# Redesigning a nanobody against UPF0122 protein GX834_04245

The target is UPF0122 protein GX834_04245, from a Clostridiaceae bacterium.

Target sequence: MNEMIDPESKHLHICTLLDFYGSLLNDKQREMMTLFYYEDLSLFEISQIKNVSRQAVNSGVHRAVLKLEEFDRELNLVEIFSRNEVLKARLEGAIARSSWPEVEQVLSDWQEVEEPGKGIER

Starting nanobody, numbered sequentially along the chain: QVQLQESGGGLVQAGGSLRLSCAASGTTFNEVLDGWYRQAPGKEREFVAAINVYGTTTYADSVKGRFTISRDNAKNTVYLQMNSLKPEDTAVYYCAVLASNRRGSGIVTYWGQGTQVTVSS

Folding the sequences together gives this model.
């Protein structure tokens, strides 16, 4: 059975983008995105709070998602943060097992994913 | 206790330059994202510039080519070099840092107090 694209997984992804890049949005977009994604208000409920049409809310949310996605294409924080959390979890496991070969492997992998010229001085 | 302190603001003639600094204590830059924002009277706060953990930068269209964000990790300081200043750049400038919560999950944002930049024609 093929894995379905889960609407809740898409929602979580956009919340993650909002965690990283919400401050790069203007105040109106950020508030609307907070109401829709963090507080789970409907387009109708937001339209009542903001005294605008549901179409305006929907359009504003859509444009803000596109901006968040563009910021991530430029700054890559979702991948950077995710990769570092995986490496951290592997390191913690290696330490718990007292496995120095695993610790060395994790540290080696961590070095290799750092960008050239921004990480280790050689 | 986390504190961000901006400095370097002031009054400058159009076409001039200023360099803003933001020094941090109780947290470090270079964890997730560091940035500069501004707010003019009666306007929404707007994004100006950001720099990620690897030094990759992005800028608002209105300042691209004129402003440069940079970071000195040894001094725990972020800078905004502002050149070719225009009256439209007049605003209170804020620095901000996104840091990871070391004891839990999530991202915490810390804001500076702001420094006034006034560009006269």
């Amino acid at each position: 059975m093929n894995e379905m694209i889960d609407p809740e997984s898409k929602h979580l992804h956009i919340c993650t983008l909002l965690d990283f890049y919400g401050s790069l949005l203007n105040d109106k977009q950020r508030e609307m995105m907070t109401l829709f994604y963090y507080e789970d208000l409907s387009l109708f409920e937001i339209s009542q709070i903001k005294n605008v049409s549901r179409q305006a809310v929907n359009s504003g949310v859509h444009r803000a998602v596109l901006k968040l996605e563009e910021f991530d294409r430029e700054l890559n924080l979702v991948e950077i943060f995710s990769r570092n959390e995986v490496l951290k979890a592997r390191l913690e496991g290696a330490i718990a097992r007292s496995s120095w070969p695993e610790v060395e492997q994790v540290l080696s992998d961590w070095q290799e994913v750092e960008e050239p010229g921004k990480g280790i001085e050689r | 206790q986390v504190q961000l302190q901006e400095s370097g603001g002031g009054l400058v003639q159009a076409g001039g330059s200023l360099r803003l600094s933001c020094a941090a204590s109780g947290t470090t830059f270079n964890e997730v994202l560091d940035g500069w924002y501004r707010q003019a009277p009666g306007k929404e706060r707007e994004f100006v510039a950001a720099i990620n953990v690897y030094g990759t930068t992005t800028y608002a269209d209105s300042v691209k080519g004129r402003f440069t964000i940079s970071r000195d990790n040894a001094k725990n300081t972020v800078y905004l070099q502002m050149n070719s200043l225009k009256p439209e750049d007049t605003a209170v400038y804020y620095c901000a840092v996104l840091a990871s919560n070391r004891r839990g999950s999530g991202i915490v944002t810390y804001w500076g107090q702001g420094t006034q930049v006034t560009v006269s024609s």

Every structure and outcome here is computed, not measured, with each sequence change judged from a model of the interface.

## Step 1: Tyrosine in place of Val32, phenylalanine in place of Leu33, glutamine in place of Val53, arginine in place of Thr58

In CDR1, Val32 and Leu33 rest on target Leu77, with Leu33 also reaching Leu75. In CDR2, Val53 meets target Ile80, while Thr58 hydrogen-bonds to Glu74 and lies against Leu75. Predicted affinity falls sharply, and no reliable binding mode emerges. Every replacement is larger, so crowding is plausible. The starting design remains the parent sequence, the one we build on.

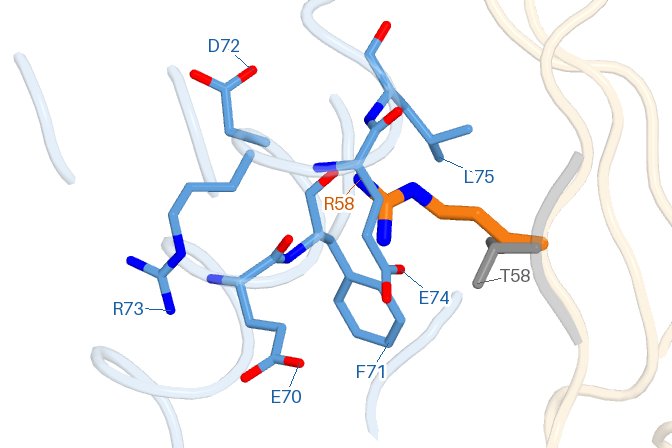
Arginine in place of Thr58, overlaid on the earlier pose near target Glu74 and Leu75, with the old side chain gray, the new one orange and target residues blue. Only one of the repeated predictions is pictured each time, with dashes for its possible hydrogen bonds; the discussion ignores those that don't recur across predictions.

## Step 2: Histidine in place of Tyr54

This CDR2 tyrosine contacts the target's Ile80, Glu114 and Lys118 and hydrogen-bonds to Arg83. The substitution brings a predicted gain and enters the parent sequence. Histidine keeps only Ile80 and Glu114, while the binder's Val32 picks up target Phe81. A smaller ring may let the loops settle better.

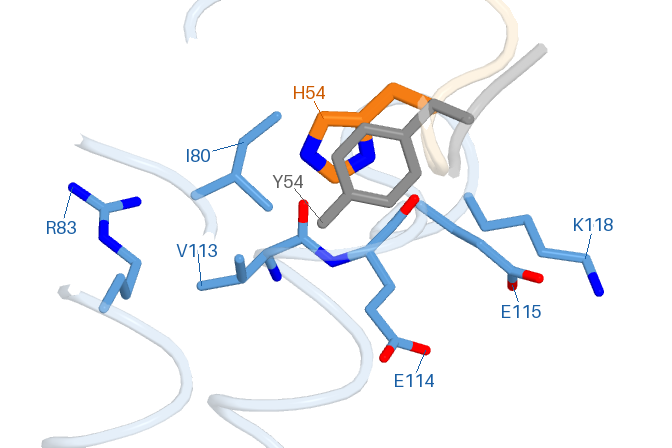
Histidine in place of Tyr54, beside target Ile80, Arg83 and Glu114.

## Step 3: Tryptophan in place of Leu33, valine in place of His54, valine in place of Thr57, methionine in place of Leu98

Leu33 and His54 hold the contacts just described, Thr57 grazes target Leu75, and Leu98 in CDR3 sits on target Phe20. The calculation strongly disfavors this set. The nanobody docks differently, with Trp33 on target Ser9 and Leu12, Val54 on Asp19, Phe20 and Phe81, and the other new residues disengaged. Tryptophan may be too large for the original site.

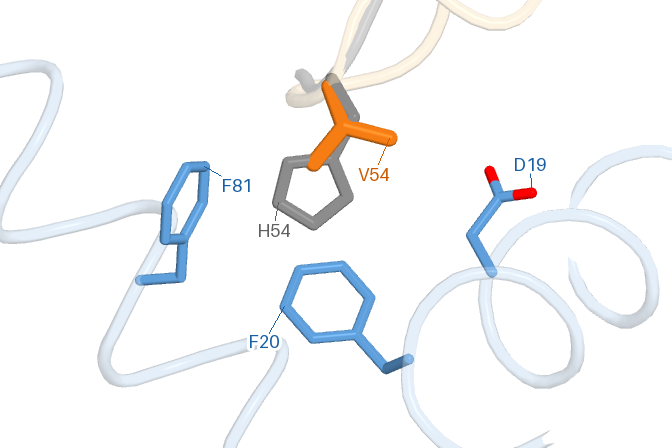
Valine in place of His54 near target Asp19, Phe20 and Phe81, with the old binder overlaid on the new pose.

## Step 4: Arginine in place of Ser100

Ser100, in CDR3, lies against the target's Phe81. The result is a large predicted loss, with no dependable pose to explain it. The long side chain may be hard to accommodate with these particular neighbors, and serine stays.

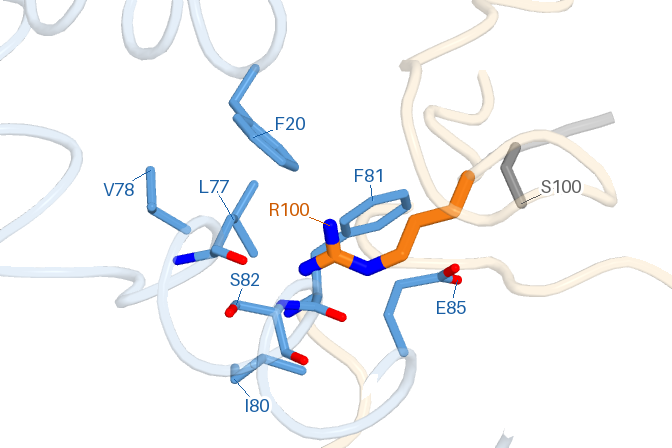
Arginine in place of Ser100, overlaid on the earlier pose near target Phe81 and Glu85.

## Step 5: Tryptophan in place of Asn30

From CDR1, Asn30 touches target Phe81 and hydrogen-bonds to its backbone and to Asn84 and Glu85. The change is predicted to be neutral and is not kept. In a shifted pose, the indole lies along target Asn84, Leu87, Lys88 and Leu91, and the CDR3 backbone bonds to Lys88. These additions may simply offset the lost hydrogen bonds.

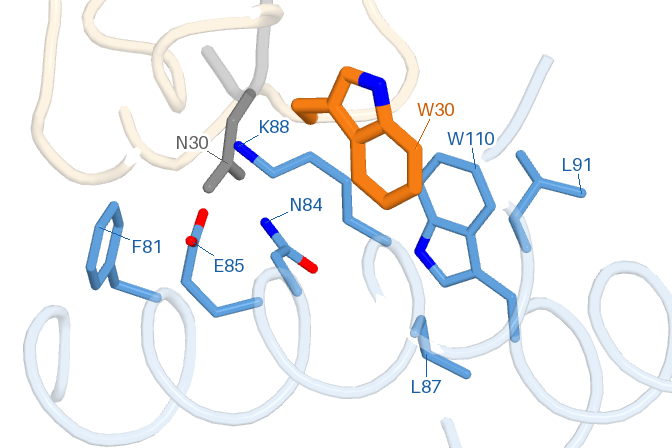
Tryptophan in place of Asn30, near target Asn84, Leu87, Lys88 and Leu91.

## Step 6: Arginine in place of Thr56, alanine in place of Thr58, arginine in place of Ser100, threonine in place of Ile107

Thr56 skims target Glu74 and Leu75, which Thr58 engages directly. In CDR3, Ser100 meets target Phe81, and Ile107 covers Asp19, Phe20 and Phe81. Predicted affinity rises, making this the new parent sequence.

The pose shifts. Arg56 hydrogen-bonds to the target backbone at Arg73 and Glu74, and Ala58 fits against Phe71, Glu74 and Leu75. Arg100 lies on target Phe81 and forms a salt bridge with Glu85, while Thr107 only brushes Asp19. Arg100 was disfavored alone, so context matters: perhaps the smaller residues at 58 and 107 make room for it.

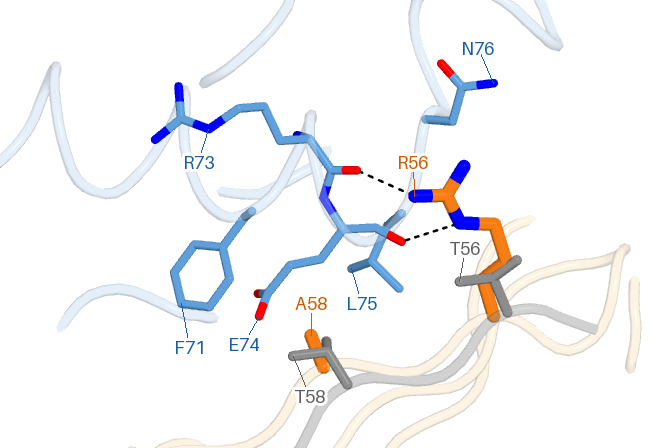
Alanine in place of Thr58 and arginine in place of Thr56, along target Phe71, Arg73, Glu74 and Leu75.

## Step 7: Serine in place of Ala50, tryptophan in place of Asn52, methionine in place of Ala58

These CDR2 residues surround target Leu75: Ala50 grazes it, Asn52 hydrogen-bonds to its backbone, and Ala58 sits against it. The trio is predicted to be strongly deleterious, leaving no credible pose. Added bulk and the loss of asparagine's amide are both plausible causes.

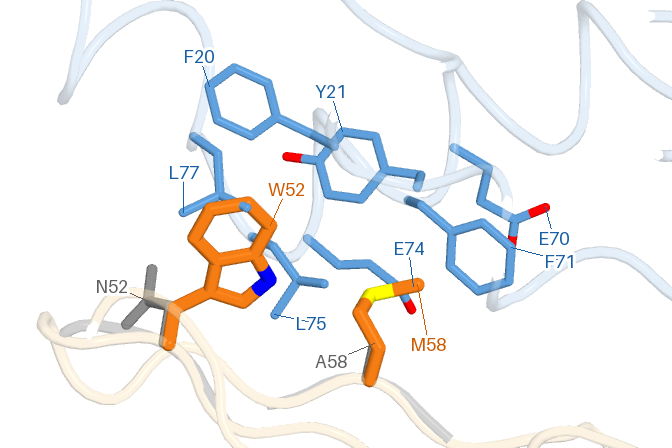
Tryptophan in place of Asn52 and methionine in place of Ala58, overlaid on the earlier pose around target Phe71 and Leu75.

## Step 8: Leucine in place of Ala50, isoleucine in place of His54, glycine in place of Leu98, phenylalanine in place of Arg100

Ala50 borders target Leu75, His54 touches Ile80 and Leu98 touches Phe20, while Arg100 spans Phe81 and Glu85. A steep predicted loss follows. In a shifted pose, Leu50 reaches target Leu24, Ile54 meets Ile80 and Glu114, and Phe100 meets Phe20 and Phe81. That packing apparently cannot repay the losses, which include the Leu98 contact, the Arg100 salt bridge and an Arg56 hydrogen bond.

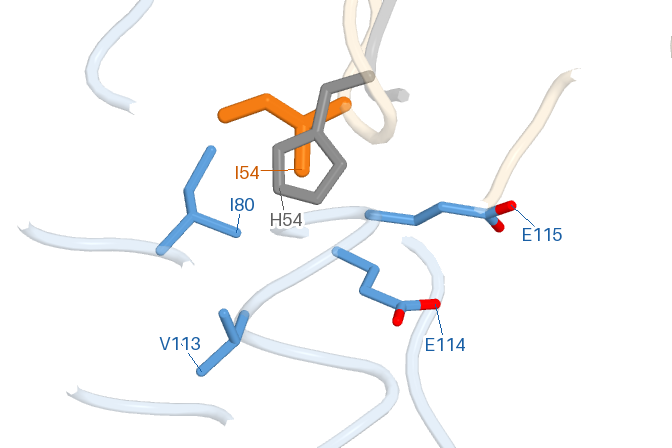
Isoleucine in place of His54, beside target Ile80 and Glu114.

## Step 9: Arginine in place of Glu31, isoleucine in place of Leu33, asparagine in place of Ala50, lysine in place of Arg56

Glu31 and Ala50 lightly touch target Phe81 and Leu75, respectively. Leu33 rests on the target's Leu75 and Leu77, and Arg56 bonds to the backbone just before them. Predicted affinity drops steeply, and the model cannot place the binder with confidence. Reshaped side chains at 33 and 50 may fit poorly around Leu75, though neither is tested alone.

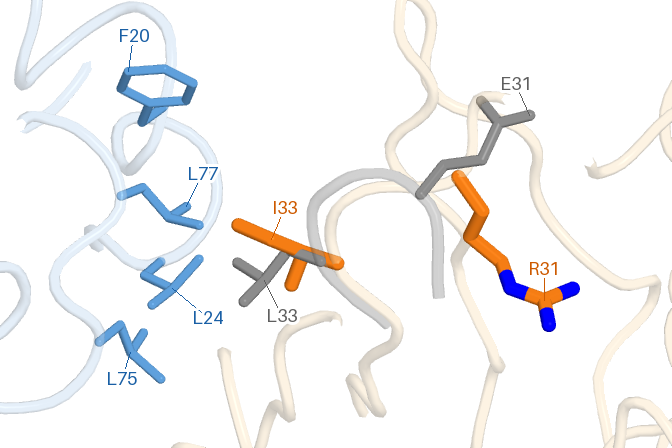
Isoleucine in place of Leu33 and arginine in place of Glu31, overlaid on the earlier pose near target Leu75 and Leu77.

## Step 10: Proline in place of Arg102, glycine in place of Ser105, arginine in place of Gly106

None of these CDR3 residues has a lasting contact with the target. The combination is favored by the calculation and becomes the parent sequence. Arg106 now lies against target Tyr38, Gly105 brushes Asp19, and framework Tyr37 gains a hydrogen bond to the backbone of target Ser23, although the binder's Val53 and Leu98 lose some packing. Pro102 makes no steady contact, but proline and glycine may reshape the loop usefully.

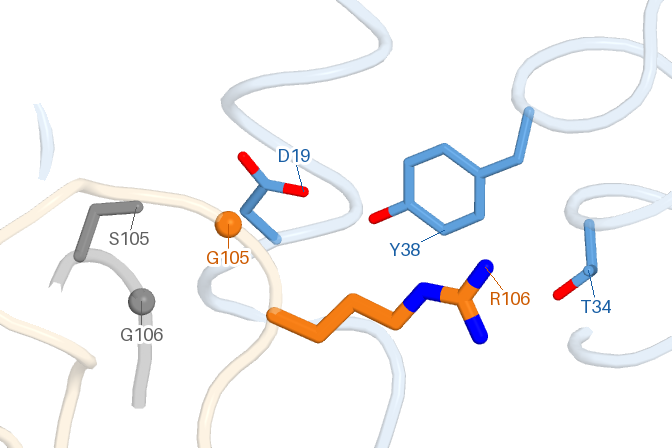
Arginine in place of Gly106 and glycine in place of Ser105 near target Asp19 and Tyr38, with the old binder overlaid on the new pose.

## Step 11: Tyrosine in place of Arg106

Arg106 leans on the target's Tyr38. This substitution is predicted to be highly deleterious. Tyr106 moves to target Phe20 and Leu77, and its backbone bonds to Asp19 and Ser23. As the pose shifts, framework Tyr37 and Glu44 lose hydrogen bonds to target Ser23 and Asp27. The ring may draw the loop into a poorer arrangement, but the contacts alone do not establish the cause.

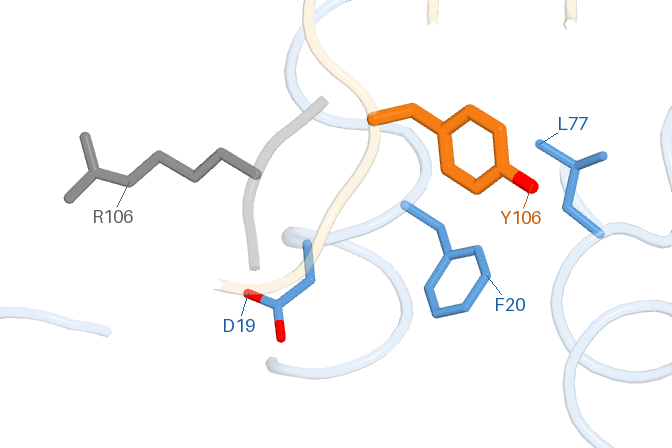
Tyrosine in place of Arg106 near target Asp19, Phe20 and Leu77, with the old binder overlaid on the new pose.

## Step 12: Isoleucine in place of Leu98

Leu98 now only skims target Ser23 and Leu24. Predicted affinity holds steady, and leucine stays. Isoleucine makes the same faint contacts, suggesting that branching matters little here.

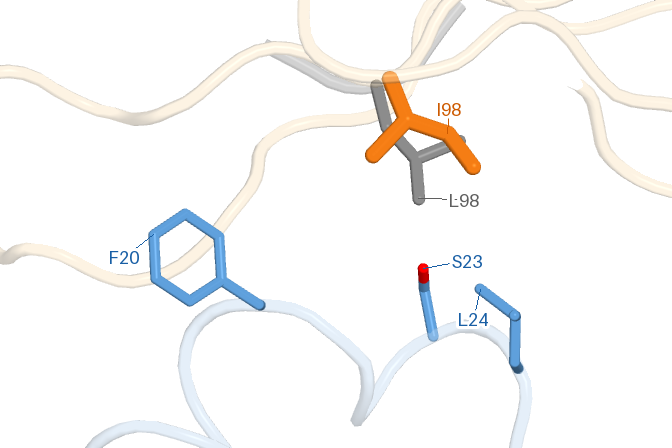
Isoleucine in place of Leu98, near target Ser23 and Leu24.

## Step 13: Valine in place of His54, arginine in place of Thr57, tryptophan in place of Arg106, phenylalanine in place of Thr107

His54 contacts target Ile80 and Glu114, Thr57 grazes Glu74 and Leu75, and Arg106 meets Tyr38. Thr107 now touches target Phe20 and shares a backbone hydrogen bond with Asp19. The calculation disfavors the variant. With the pose shifted, Phe107 covers target Asp19, Phe20 and Phe81, but Val54 loses Glu114, Arg57 contributes little and Trp106 disengages. Framework Asp61 also loses its salt bridge to target Lys67, so the losses seem to outweigh the added packing.

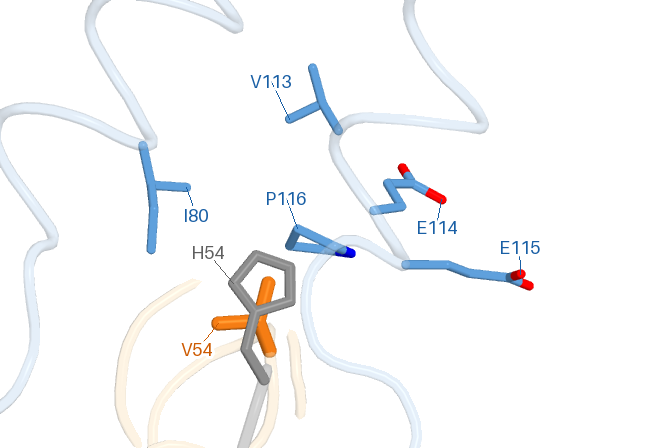
Valine in place of His54, beside target Ile80 and Glu114.

## Step 14: Arginine in place of Leu33, proline in place of Arg56, phenylalanine in place of Leu98, tyrosine in place of Arg106

Leu33 and Arg56 engage the target from Arg73 to Leu77, Leu98 skims Ser23 and Leu24, and Arg106 touches Tyr38. The predicted loss is severe, with no trustworthy pose. Tyr106 was already costly alone, and a charge at 33, against the target's leucines, probably adds to the trouble.

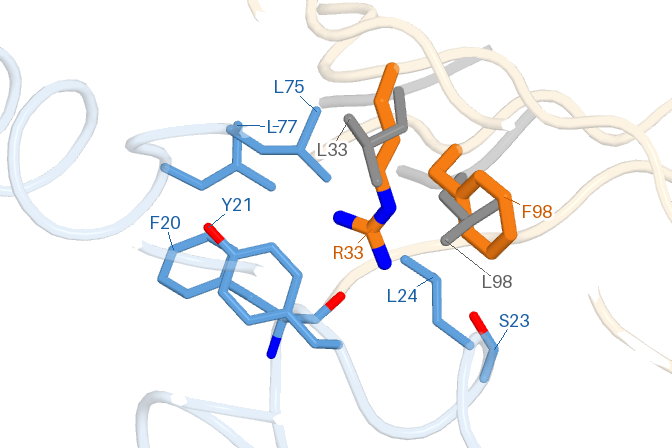
Arginine in place of Leu33 and phenylalanine in place of Leu98, overlaid on the earlier pose near target Leu24, Leu75 and Leu77.

## Step 15: Lysine in place of Val32, valine in place of His54, tyrosine in place of Arg56

Val32 sits on target Leu77 and His54 on Ile80 and Glu114, while Arg56 bonds to the backbone and touches Asn76. Predicted affinity falls a long way. The pose shifts, Lys32 disengages, Val54 keeps only glancing contact, and Tyr56 rests on target Leu75 and Asn76 without arginine's hydrogen bonds. Lysine is likely a poor partner for the nonpolar Leu77.

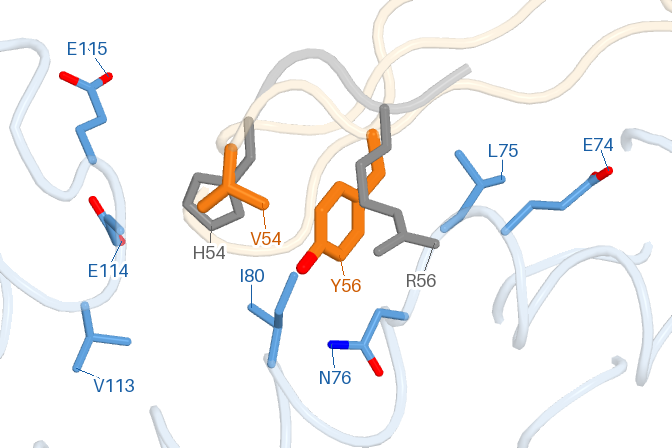
Tyrosine in place of Arg56 and valine in place of His54, near target Leu75, Asn76 and Ile80.

## Step 16: Isoleucine in place of Leu98, phenylalanine in place of Arg106, glutamine in place of Thr109

In CDR3, Leu98 and Thr109 both brush target Ser23, and Arg106 meets Tyr38. The set is predicted to be neutral, so the parent sequence stands. Ile98 behaves like leucine, Gln109 has no lasting contact, and Phe106 lies on target Phe20 and Phe81. Phe106 makes the same backbone bonds as Tyr106 did, and the same framework hydrogen bonds disappear, so those losses cannot by themselves explain step 11.

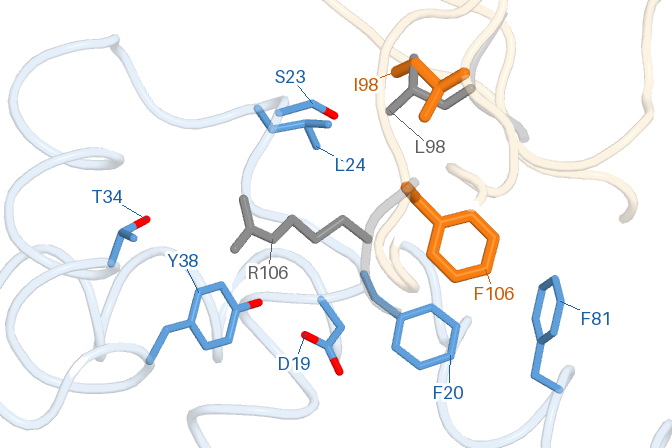
Phenylalanine in place of Arg106 and isoleucine in place of Leu98, near target Phe20, Ser23 and Phe81.

## Step 17: Lysine in place of Arg56

Arg56 hydrogen-bonds to the target backbone at Arg73 and Glu74 and touches Asn76. The calculation has no real preference, and arginine is retained. Lysine merely grazes target Glu74 and Leu75, so those bonds look dispensable, at least while the positive charge remains. This also points to the other substitutions as the problem in step 9.

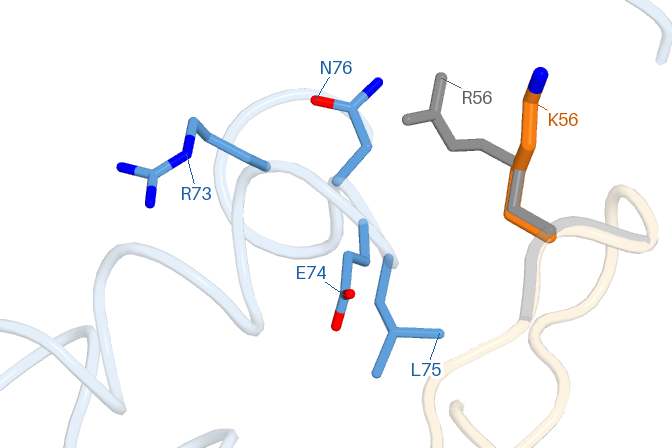
Lysine in place of Arg56, beside target Arg73, Glu74 and Leu75.

## Step 18: Lysine in place of Ala50, valine in place of Leu98, alanine in place of Gly105, aspartate in place of Thr107

Ala50, Leu98 and Gly105 lightly touch target Leu75, Leu24 and Asp19, respectively, while Thr107 engages Asp19 and Phe20. The set is heavily disfavored by the calculation and yields no convincing pose. Lys50 would put a charge near the target's leucines, and Asp107 could repel its Asp19.

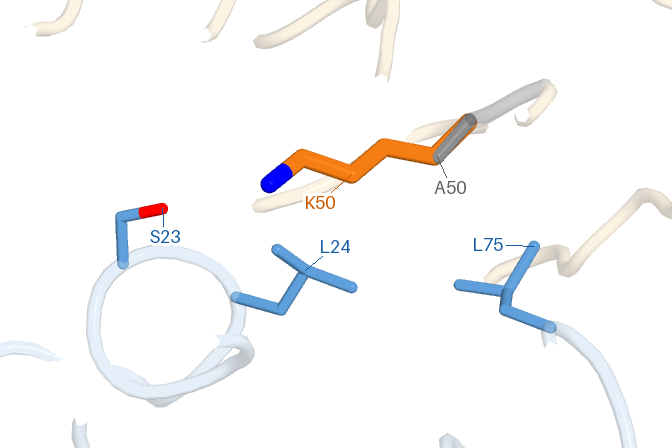
Lysine in place of Ala50, overlaid on the earlier pose near target Ser23, Leu24 and Leu75.

## The final design

The best design is the one from step 10, a large predicted gain over the start with a confidently modelled interface. It carries His54, Arg56, Ala58, Arg100, Pro102, Gly105, Arg106 and Thr107.

Final sequence: QVQLQESGGGLVQAGGSLRLSCAASGTTFNEVLDGWYRQAPGKEREFVAAINVHGRTAYADSVKGRFTISRDNAKNTVYLQMNSLKPEDTAVYYCAVLARNPRGGRTVTYWGQGTQVTVSS

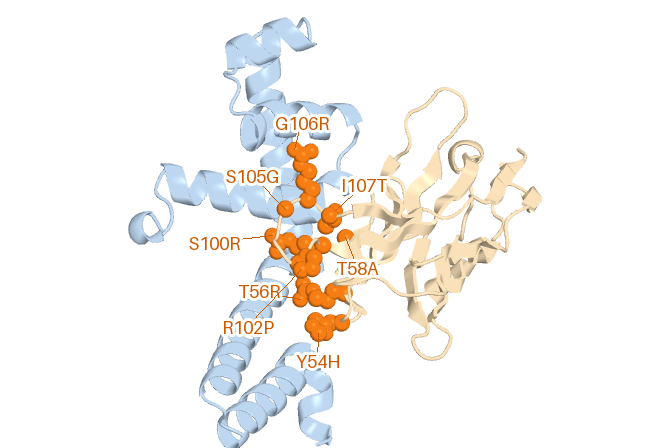
The final complex, with the target pale blue, the binder pale orange and side chains that differ from the start as orange spheres.

## What this target wants

The predictions favor modest nonpolar side chains around the target's Leu75 and Leu77: Val32, Leu33, Ala50 and Ala58, with Asn52 bonding to the backbone. Histidine is preferred to tyrosine at 54, against target Ile80 and Glu114, and either arginine or lysine serves at 56.

In CDR3, the favored combination has Arg100 lying on target Phe20 and Phe81 and, in the final model, pairing with Asp19. It comes with the small Thr107 beside Asp19 and Phe20, and Arg106 on Tyr38. The framework contributes too: Tyr37 and Glu44 hydrogen-bond to target Ser23 and Asp27, Phe47 covers Leu24 and Phe71, and Asp61 and Lys64 form salt bridges with Lys67, Glu70 and Glu74.

The calculations argue against tyrosine at 106 and against adding Arg100 on its own. They also discourage bulk or charge at 32, 33, 50, 52 and 58, though that evidence comes entirely from combined substitutions.